# Side-chain variation in a minibinder against a Methanotrichaceae ATPase

The target, an ATPase from Methanotrichaceae or possibly one domain of it: MFGVDEVFVERSLEEMEEDMLKLQRESERQKKEAAELLRRSDELRSRSVDLRSADPEAAEEMWQESEELRAESREMVRLSVDSALKAGDIKHRLEIHDQIAAVVDRADEIWKRAVRAGRP

The starting design, an 87-residue minibinder: MSPKLQRVVQRSIDVLVDHFNQAVIEQGNPNPRFDVDALVEDMVEVSSGLTNDEFGEVIDWLRQNSREVTIIFLAQLAERAAARAGN

In silico complex, binder last:
Amino acid sequence: MFGVDEVFVERSLEEMEEDMLKLQRESERQKKEAAELLRRSDELRSRSVDLRSADPEAAEEMWQESEELRAESREMVRLSVDSALKAGDIKHRLEIHDQIAAVVDRADEIWKRAVRAGRP
Amino acid sequence: MSPKLQRVVQRSIDVLVDHFNQAVIEQGNPNPRFDVDALVEDMVEVSSGLTNDEFGEVIDWLRQNSREVTIIFLAQLAERAAARAGN
Repeated sequence: MFGVDEVFVERSLEEMEEDMLKLQRESERQKKEAAELLRRSDELRSRSVDLRSADPEAAEEMWQESEELRAESREMVRLSVDSALKAGDIKHRLEIHDQIAAVVDRADEIWKRAVRAGRP
Repeated sequence: MSPKLQRVVQRSIDVLVDHFNQAVIEQGNPNPRFDVDALVEDMVEVSSGLTNDEFGEVIDWLRQNSREVTIIFLAQLAERAAARAGN
């Protein structure tokens, strides 16, 4: 018994490739967003330092906002890595599928040649 | 498909798993290249008791169900990898 009834492949190979590409683009978008959040955080930190002596309450508020942006950036990096890992899993499955298909095709070719040559 | 042919399909998948697993070990690479000719010879040998029509049926099934074959292959390969980590 193969046990296939609990695992379904519901998508064509073309759909799998499209999903892989979408995940790769999502990972790149998430990396770019993470970098932008850090840039905004660095700007706020610089302004906070400059303002500290004149208005310490406003400077602290800017610093806290910068910390929130850094937390958001870290979460975005985590999401980017997750998207990239999912894309890599699909890529690996597609590569294995291609190799198995090539083996099946080659076996069929060799068998048909042997039949034409009079092998039993 | 008959139980005889189902057993041949299963043995063919076992051959694929054995070859890939051995290549992983020998090359030290989780994505090794198959020795396609050696693998094909073993698959043909596993089929040696089949008529030409029966062999054609096995090949047709493998092609028609290639995604399921890949899923079964990957699951069995993962079991082999887990067994090695437990050694």

The site is largely helical and runs from target H92 to V115, where nonpolar residues such as I96, V103, V104 and W111 lie among charged ones such as R93, D105, R106 and D108. The binder's second and third helices cover most of this surface, and the third also reaches the target's N-terminal segment.

Every structure and every difference in binding described here is computed, and none is measured. Each trial alters the current lead, meaning the best binder so far, and is judged against it.

## The central helical face and the N-terminal segment

Trial 1 combines I13H, D37G and S47Y. Binder I13, in helix 1, has no stable partner on the target; in helix 2, D37 forms a salt bridge with target R106 and S47 grazes target W111. With these changes, the binder is predicted to bind far worse. No reliable docking emerges, so there are no new contacts to explain the loss. Glycine may loosen helix 2, or histidine may disturb the binder's own packing.

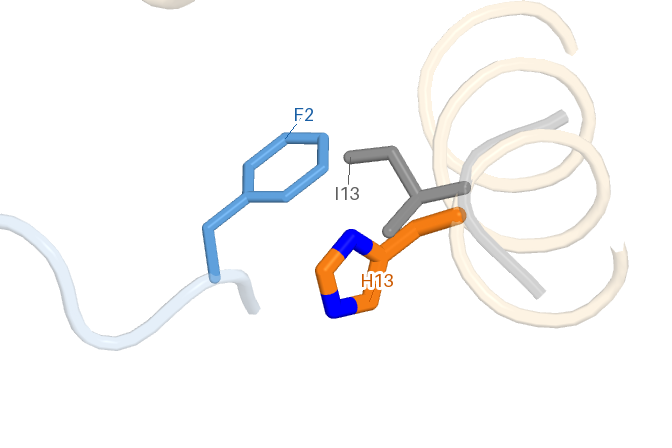
I13H is shown near target F2, with the variant laid onto the earlier design's pose, the old side chain gray, the new one orange and the target blue. These views use one predicted model apiece and draw its polar contacts as dashes; a bond that most other predictions lack is treated as absent in the text.

Trial 2 pairs L16S in helix 1 with R67W in helix 3. Binder L16 brushes target I100 and V103, while R67 rests against target V9, S12 and L13 and hydrogen-bonds to the backbone of R11. The predicted verdict on binding: greatly worsened. The variant cannot be placed with confidence. Serine may remove nonpolar support from the binder's core, or the rigid tryptophan may fit poorly where arginine could bend.

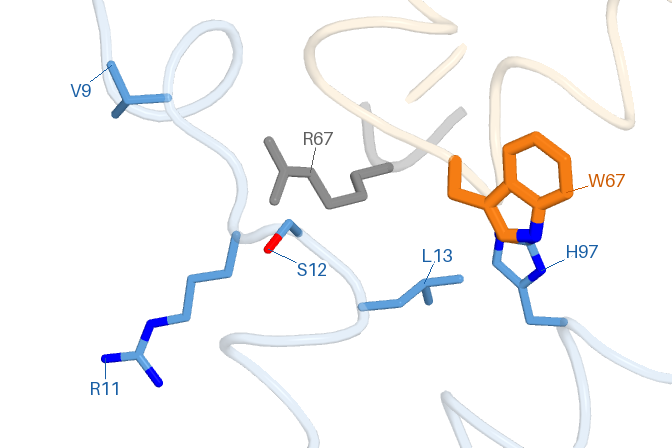
R67W is shown with target V9, R11, S12, L13 and H97.

Trial 3 makes I59R, R63W and R67L along helix 3. Binder I59 lies against target V104 and D108, R63 forms salt bridges with target D105 and D108, and R67 meets the N-terminal segment as before. Compared with the current lead, this set is predicted to reduce affinity sharply, and the starting design stays. Again the bound arrangement is uncertain. Placing a charge beside target V104 while removing the aspartates' partner plausibly mismatches the surface, but no single change can be blamed.

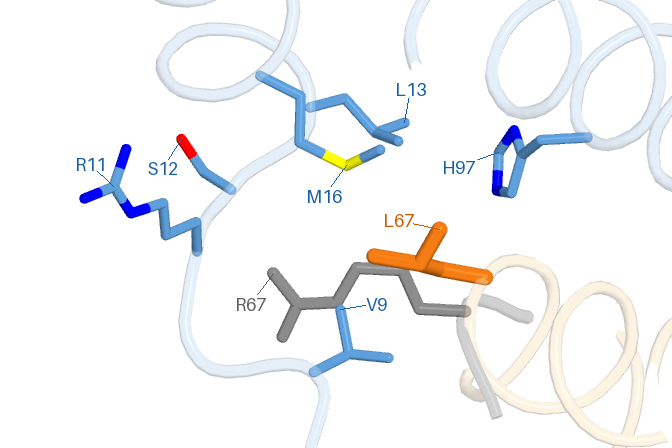
R67L, laid onto the earlier design's pose, is shown with target V9, R11, S12, L13, M16 and H97.

Trial 4 introduces F34I, V40A and N52D. Binder F34, in the loop before helix 2, contacts target Q99, and V40, within that helix, meets target R106, A107 and I110. Binder N52, early in helix 3, hydrogen-bonds to target W111 and touches V115. The computed effect on the binder's hold: far tighter. All three changes pass into the current lead.

Binder I34 only skims target Q99, against which binder F20 now settles. A40 keeps target R106 and A107 but releases I110, and D52 keeps the bond to target W111 but leaves V115. Smaller side chains may let the helices seat more comfortably, and aspartate is a good acceptor for the indole NH, although the contributions cannot be separated.

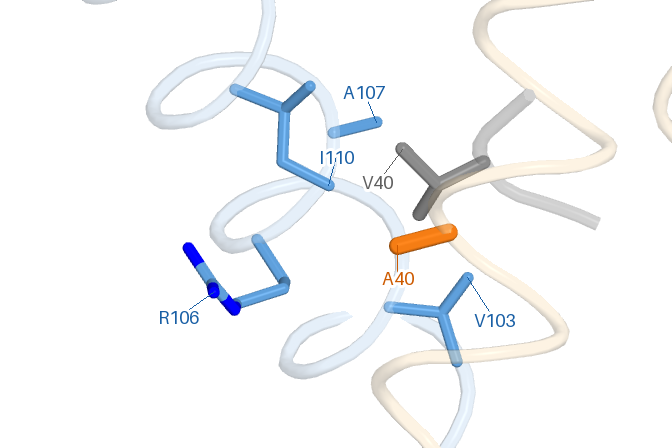
V40A is shown with target V103, R106, A107 and I110.

## The edge beside target L13

Trial 5 tests E41V and R67E. Binder E41, in helix 2, scarcely reaches target I110; in the current lead, R67 lies along target E10 and L13 and bonds to the R11 backbone. If both changes are made, the binder is expected to bind about equally well, and neither is kept. V41 remains marginal, while E67 contacts target S12 and L13 and hydrogen-bonds to the L13 backbone. Tolerance of the charge reversal suggests that position 67 need not be positive.

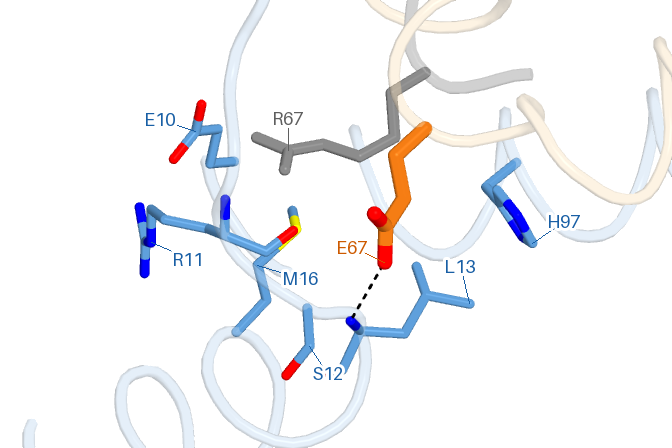
R67E is shown with target E10, R11, S12, L13, M16 and H97.

Trial 6 combines Q64E and R67F in helix 3. Binder Q64 makes no lasting target contact, and R67 again starts beside target E10, R11 and L13. The modelled verdict on binding: about steady, leaving the current lead in place. E64 finds no partner, and F67 leans on target M16. This edge appears able to trade a backbone hydrogen bond for nonpolar contact at little cost.

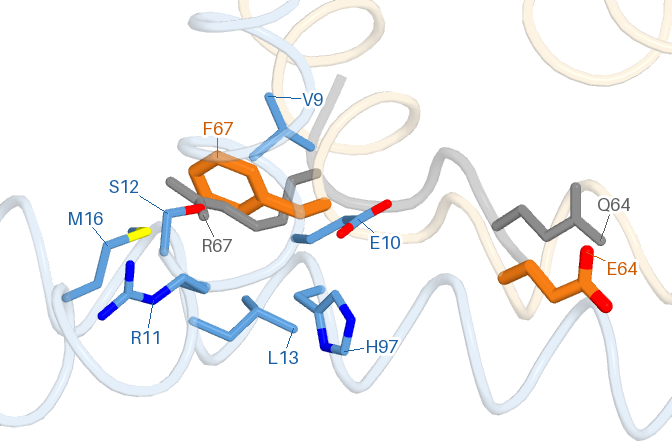
R67F and Q64E are shown with target V9 through L13, M16 and H97.

## The surface from target V103 to W111

Trial 7 makes V36S, L50A and F55L. Binder V36, in helix 2, contacts target V103 and R106; L50, in the following loop, grazes target W111; and F55, in helix 3, spans target A107, D108 and W111. Relative to the current lead, these changes are predicted to lower affinity greatly.

S36 barely reaches its former partners, A50 has no stable contact, and L55 retains only target W111. Binder M43 also leaves target V103, and binder D52 exchanges its bond to target W111 for a salt bridge with R119. The likely cost is thinner nonpolar packing at several points together.

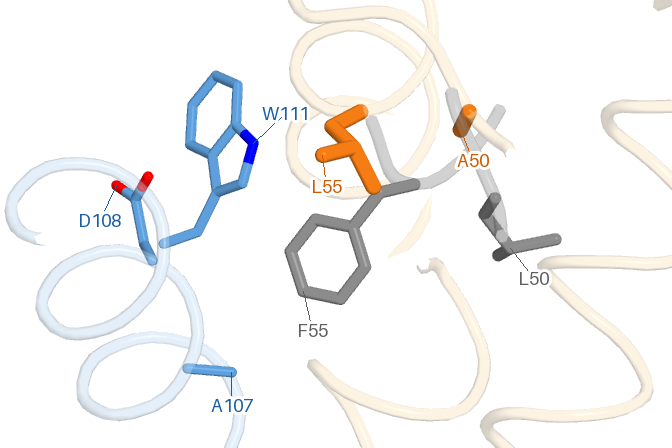
F55L and L50A are shown with target A107, D108 and W111.

Trial 8 brings L39Y, F55S and Q64V. Binder L39, in helix 2, sits on target V103, F55 covers target A107, D108 and W111, and Q64 has no regular partner. The expected effect on the binder's grip: much looser.

Y39 still meets target V103, S55 touches only target W111, and V64 stays unengaged. Binder D52 loses its bond to target W111 and binder I59 leaves target V104. New hydrogen bonds from the binder's first loop to target E95 and Q99 apparently do not compensate. As in trial 7, a smaller residue at 55 accompanies the loss, which suggests, without isolating it, a role for the aromatic ring.

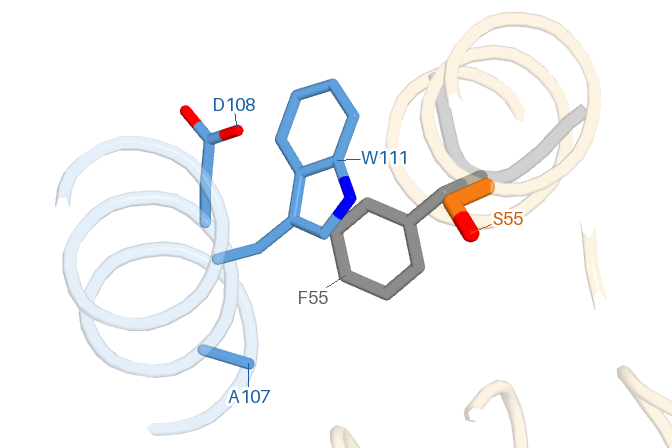
F55S is shown with target A107, D108 and W111.

Trial 9 pairs A40E with N65Q. Binder A40 fits against target R106 and A107, whereas N65, in helix 3, has no persistent target contact. If these changes are made, binding is predicted to be far worse. No trustworthy complex results. Position 40 is the likelier cause, since a long, charged side chain probably cannot fit where the helices approach closely, even with target R106 nearby.

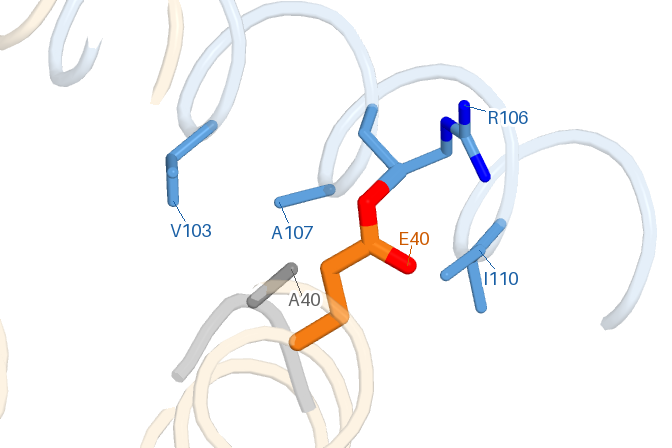
A40E is shown with target V103, R106, A107 and I110.

## Around the target's arginines and H97

Trial 10 tests D37P and R67N. Binder D37 pairs with target R106, and R67 contacts target E10, R11 and L13. The computed verdict on binding: essentially unchanged, so the current lead stands. P37 only brushes target R106, and binder V36 moves from that arginine to target A102. N67 keeps target L13 and hydrogen-bonds to R93, which binder I71 now touches too. Either the salt bridge at 37 is dispensable or the new contacts offset its loss.

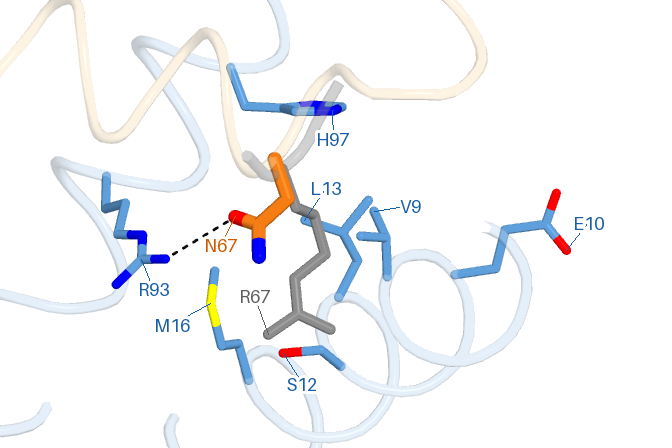
R67N is shown with target V9, E10, S12, L13, M16, R93 and H97.

Trial 11 combines R67L and I71D. Binder R67 contacts target E10, R11 and L13, while I71, a helical turn further on, has no stable partner in the current lead. Against that design, the pair is predicted to enhance affinity, and both changes are carried forward.

L67 nestles among target V9, L13 and H97, and D71 forms a salt bridge with target R93. Binder N31 gains a hydrogen bond to target E95, and binder Q64 reaches target D5. Leucine plausibly suits this largely nonpolar corner while aspartate complements the neighbouring charge, though neither is tested alone. R67L also appeared in trial 3, so that loss more probably arose from its companions.

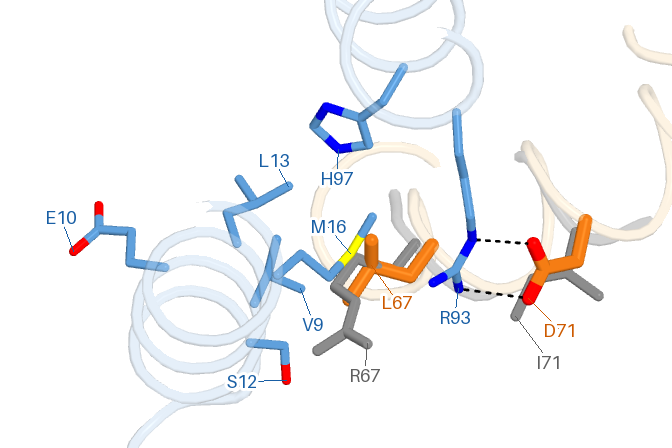
R67L and I71D are shown with target V9, E10, S12, L13, M16, R93 and H97.

## Binder helix 3 and its flanking contacts

Trial 12 makes L39V, R63K and S66L. Binder L39 contacts target V103, R63 pairs with target D105 and D108, and S66 both touches and hydrogen-bonds to target H97. The predicted effect on the binder's hold: looser.

V39 keeps its contact, and K63 preserves the salt bridges while adding target V104. L66 meets target H97, I100 and A101, but its side chain cannot form the hydrogen bond. Broader contact is therefore no guarantee of improvement; the missing bond, crowding at 66 or the shorter side chain at 39 may outweigh it.

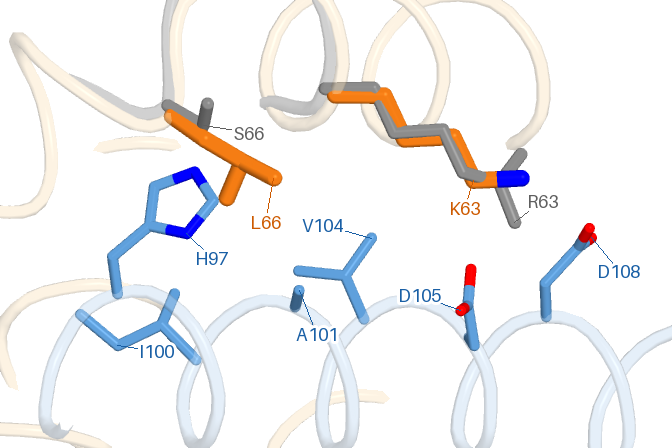
R63K and S66L are shown with target H97, I100, A101, V104, D105 and D108, the old binder laid onto the new pose.

Trial 13 introduces D52F and D71V. Binder D52 hydrogen-bonds to target W111, and D71 pairs with target R93. With both replaced, the binder is expected to bind worse. F52 lies against target W111 and V115, V71 has no steady partner, and binder I34 and F55 lose target Q99 and D108 respectively. Nonpolar bulk seems a poor substitute for one or both of these polar interactions.

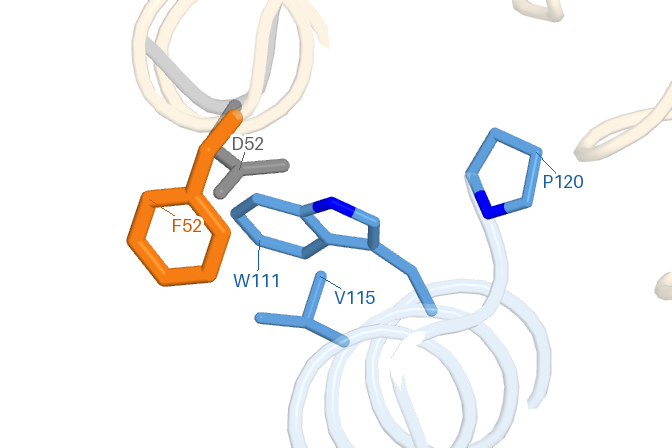
D52F is shown with target W111, V115 and P120.

Trial 14 combines L62R, F73D and L74P in helix 3. Binder L62 rests on target V104, F73 on target I96 and I100, and L74 on target R93 and I96. The modelled verdict on binding: severely worsened.

The binder shifts on the target. R62 pairs with target D108 and touches W111, D73 pairs with target R93, and P74 retains the leucine's neighbours. The new salt bridges probably cannot repay the lost nonpolar packing, and proline may also distort the helix.

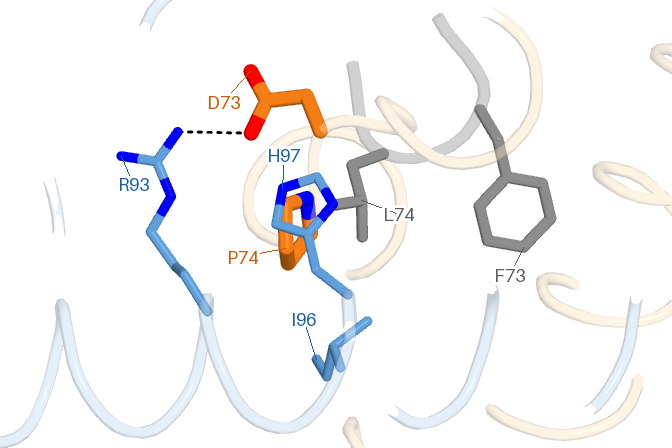
L74P and F73D are shown with target R93, I96 and H97, the old binder laid onto the new pose.

Trial 15 tests F20Y, R63A and S66N. Binder F20, in helix 1, contacts target I96 and Q99, R63 bridges target D105 and D108, and S66 bonds to target H97. Compared with the current lead, the set is predicted to reduce affinity greatly. The binder changes position, and none of the new side chains keeps a stable target contact. The original residues may together help to fix the alignment of the helices.

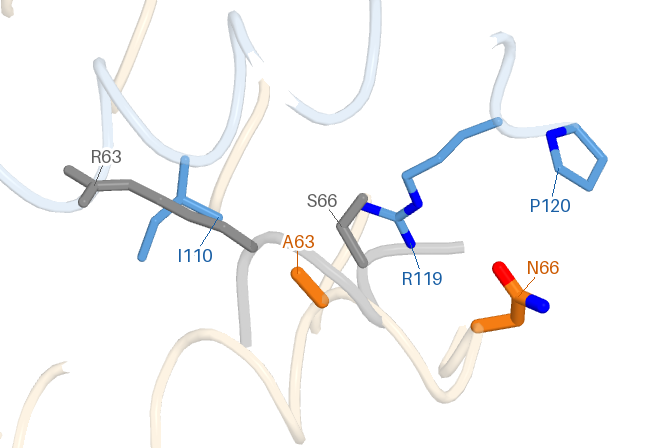
R63A and S66N are shown with target I110, R119 and P120, the old binder laid onto the new pose.

Trial 16 makes N31Y, V44M and S66Q. Binder N31, in the first loop, touches target H92 and bonds to E95; V44, in helix 2, meets target A107, I110 and W111; and S66 bonds to target H97. The computed effect on the binder's grip: far looser.

Y31 contacts target H92 and I96 without the E95 bond, M44 keeps the same partners, and Q66 retains the bond to target H97 while reaching A101. Binder Q64 leaves target D5. These modest differences do not readily explain so large a loss, though the larger side chains may crowd the interface.

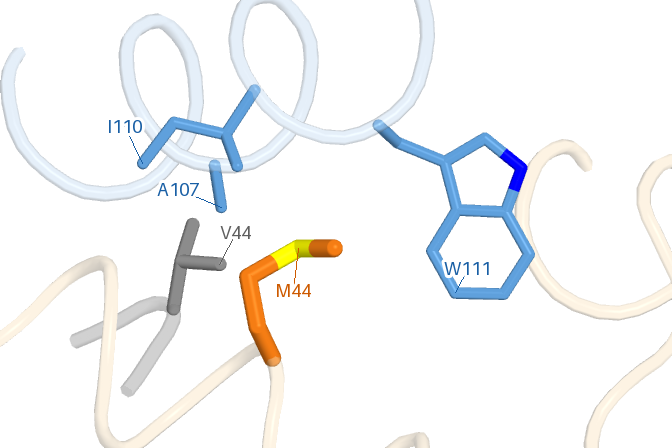
V44M is shown with target A107, I110 and W111.

## The interface as a whole

The best design overall comes from trial 11. It carries F34I, V40A, N52D, R67L and I71D, has a confidently modelled interface, and is predicted to bind far better than the start.

Its sequence: MSPKLQRVVQRSIDVLVDHFNQAVIEQGNPNPRIDVDALAEDMVEVSSGLTDDEFGEVIDWLRQNSLEVTDIFLAQLAERAAARAGN

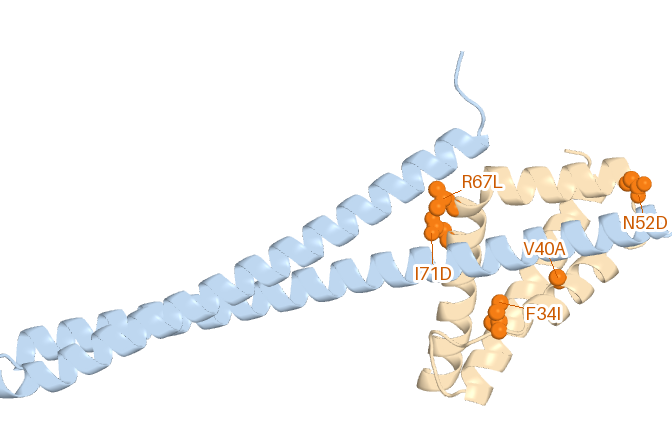
The whole final complex is shown with the target pale blue, the binder pale orange and the side chains that differ from the start as orange spheres.

The predictions favor a binder that covers the target's nonpolar stripe with nonpolar side chains: F20, F73 and L74 around target I96; L16, V36, L39 and M43 on target V103; I59 and L62 on target V104; and V44 and an aromatic F55 against target W111. They also favor small residues at close approaches, with alanine at binder position 40 and a hydrogen-bonding serine at 66.

Along the margins, the preferred binder residues are D52 for target W111, R63 for target D105 and D108, D71 for target R93, and N31 for target E95. Binder position 67 accepts varied chemistry, with leucine in the best combination. Because every trial changes several residues, these preferences remain inferences. On that footing, the predictions argue against shrinking F55, placing a long charged residue at 40, enlarging S66, stripping away the polar partners at 52, 63 and 71, or putting charge or proline into the nonpolar face of helix 3.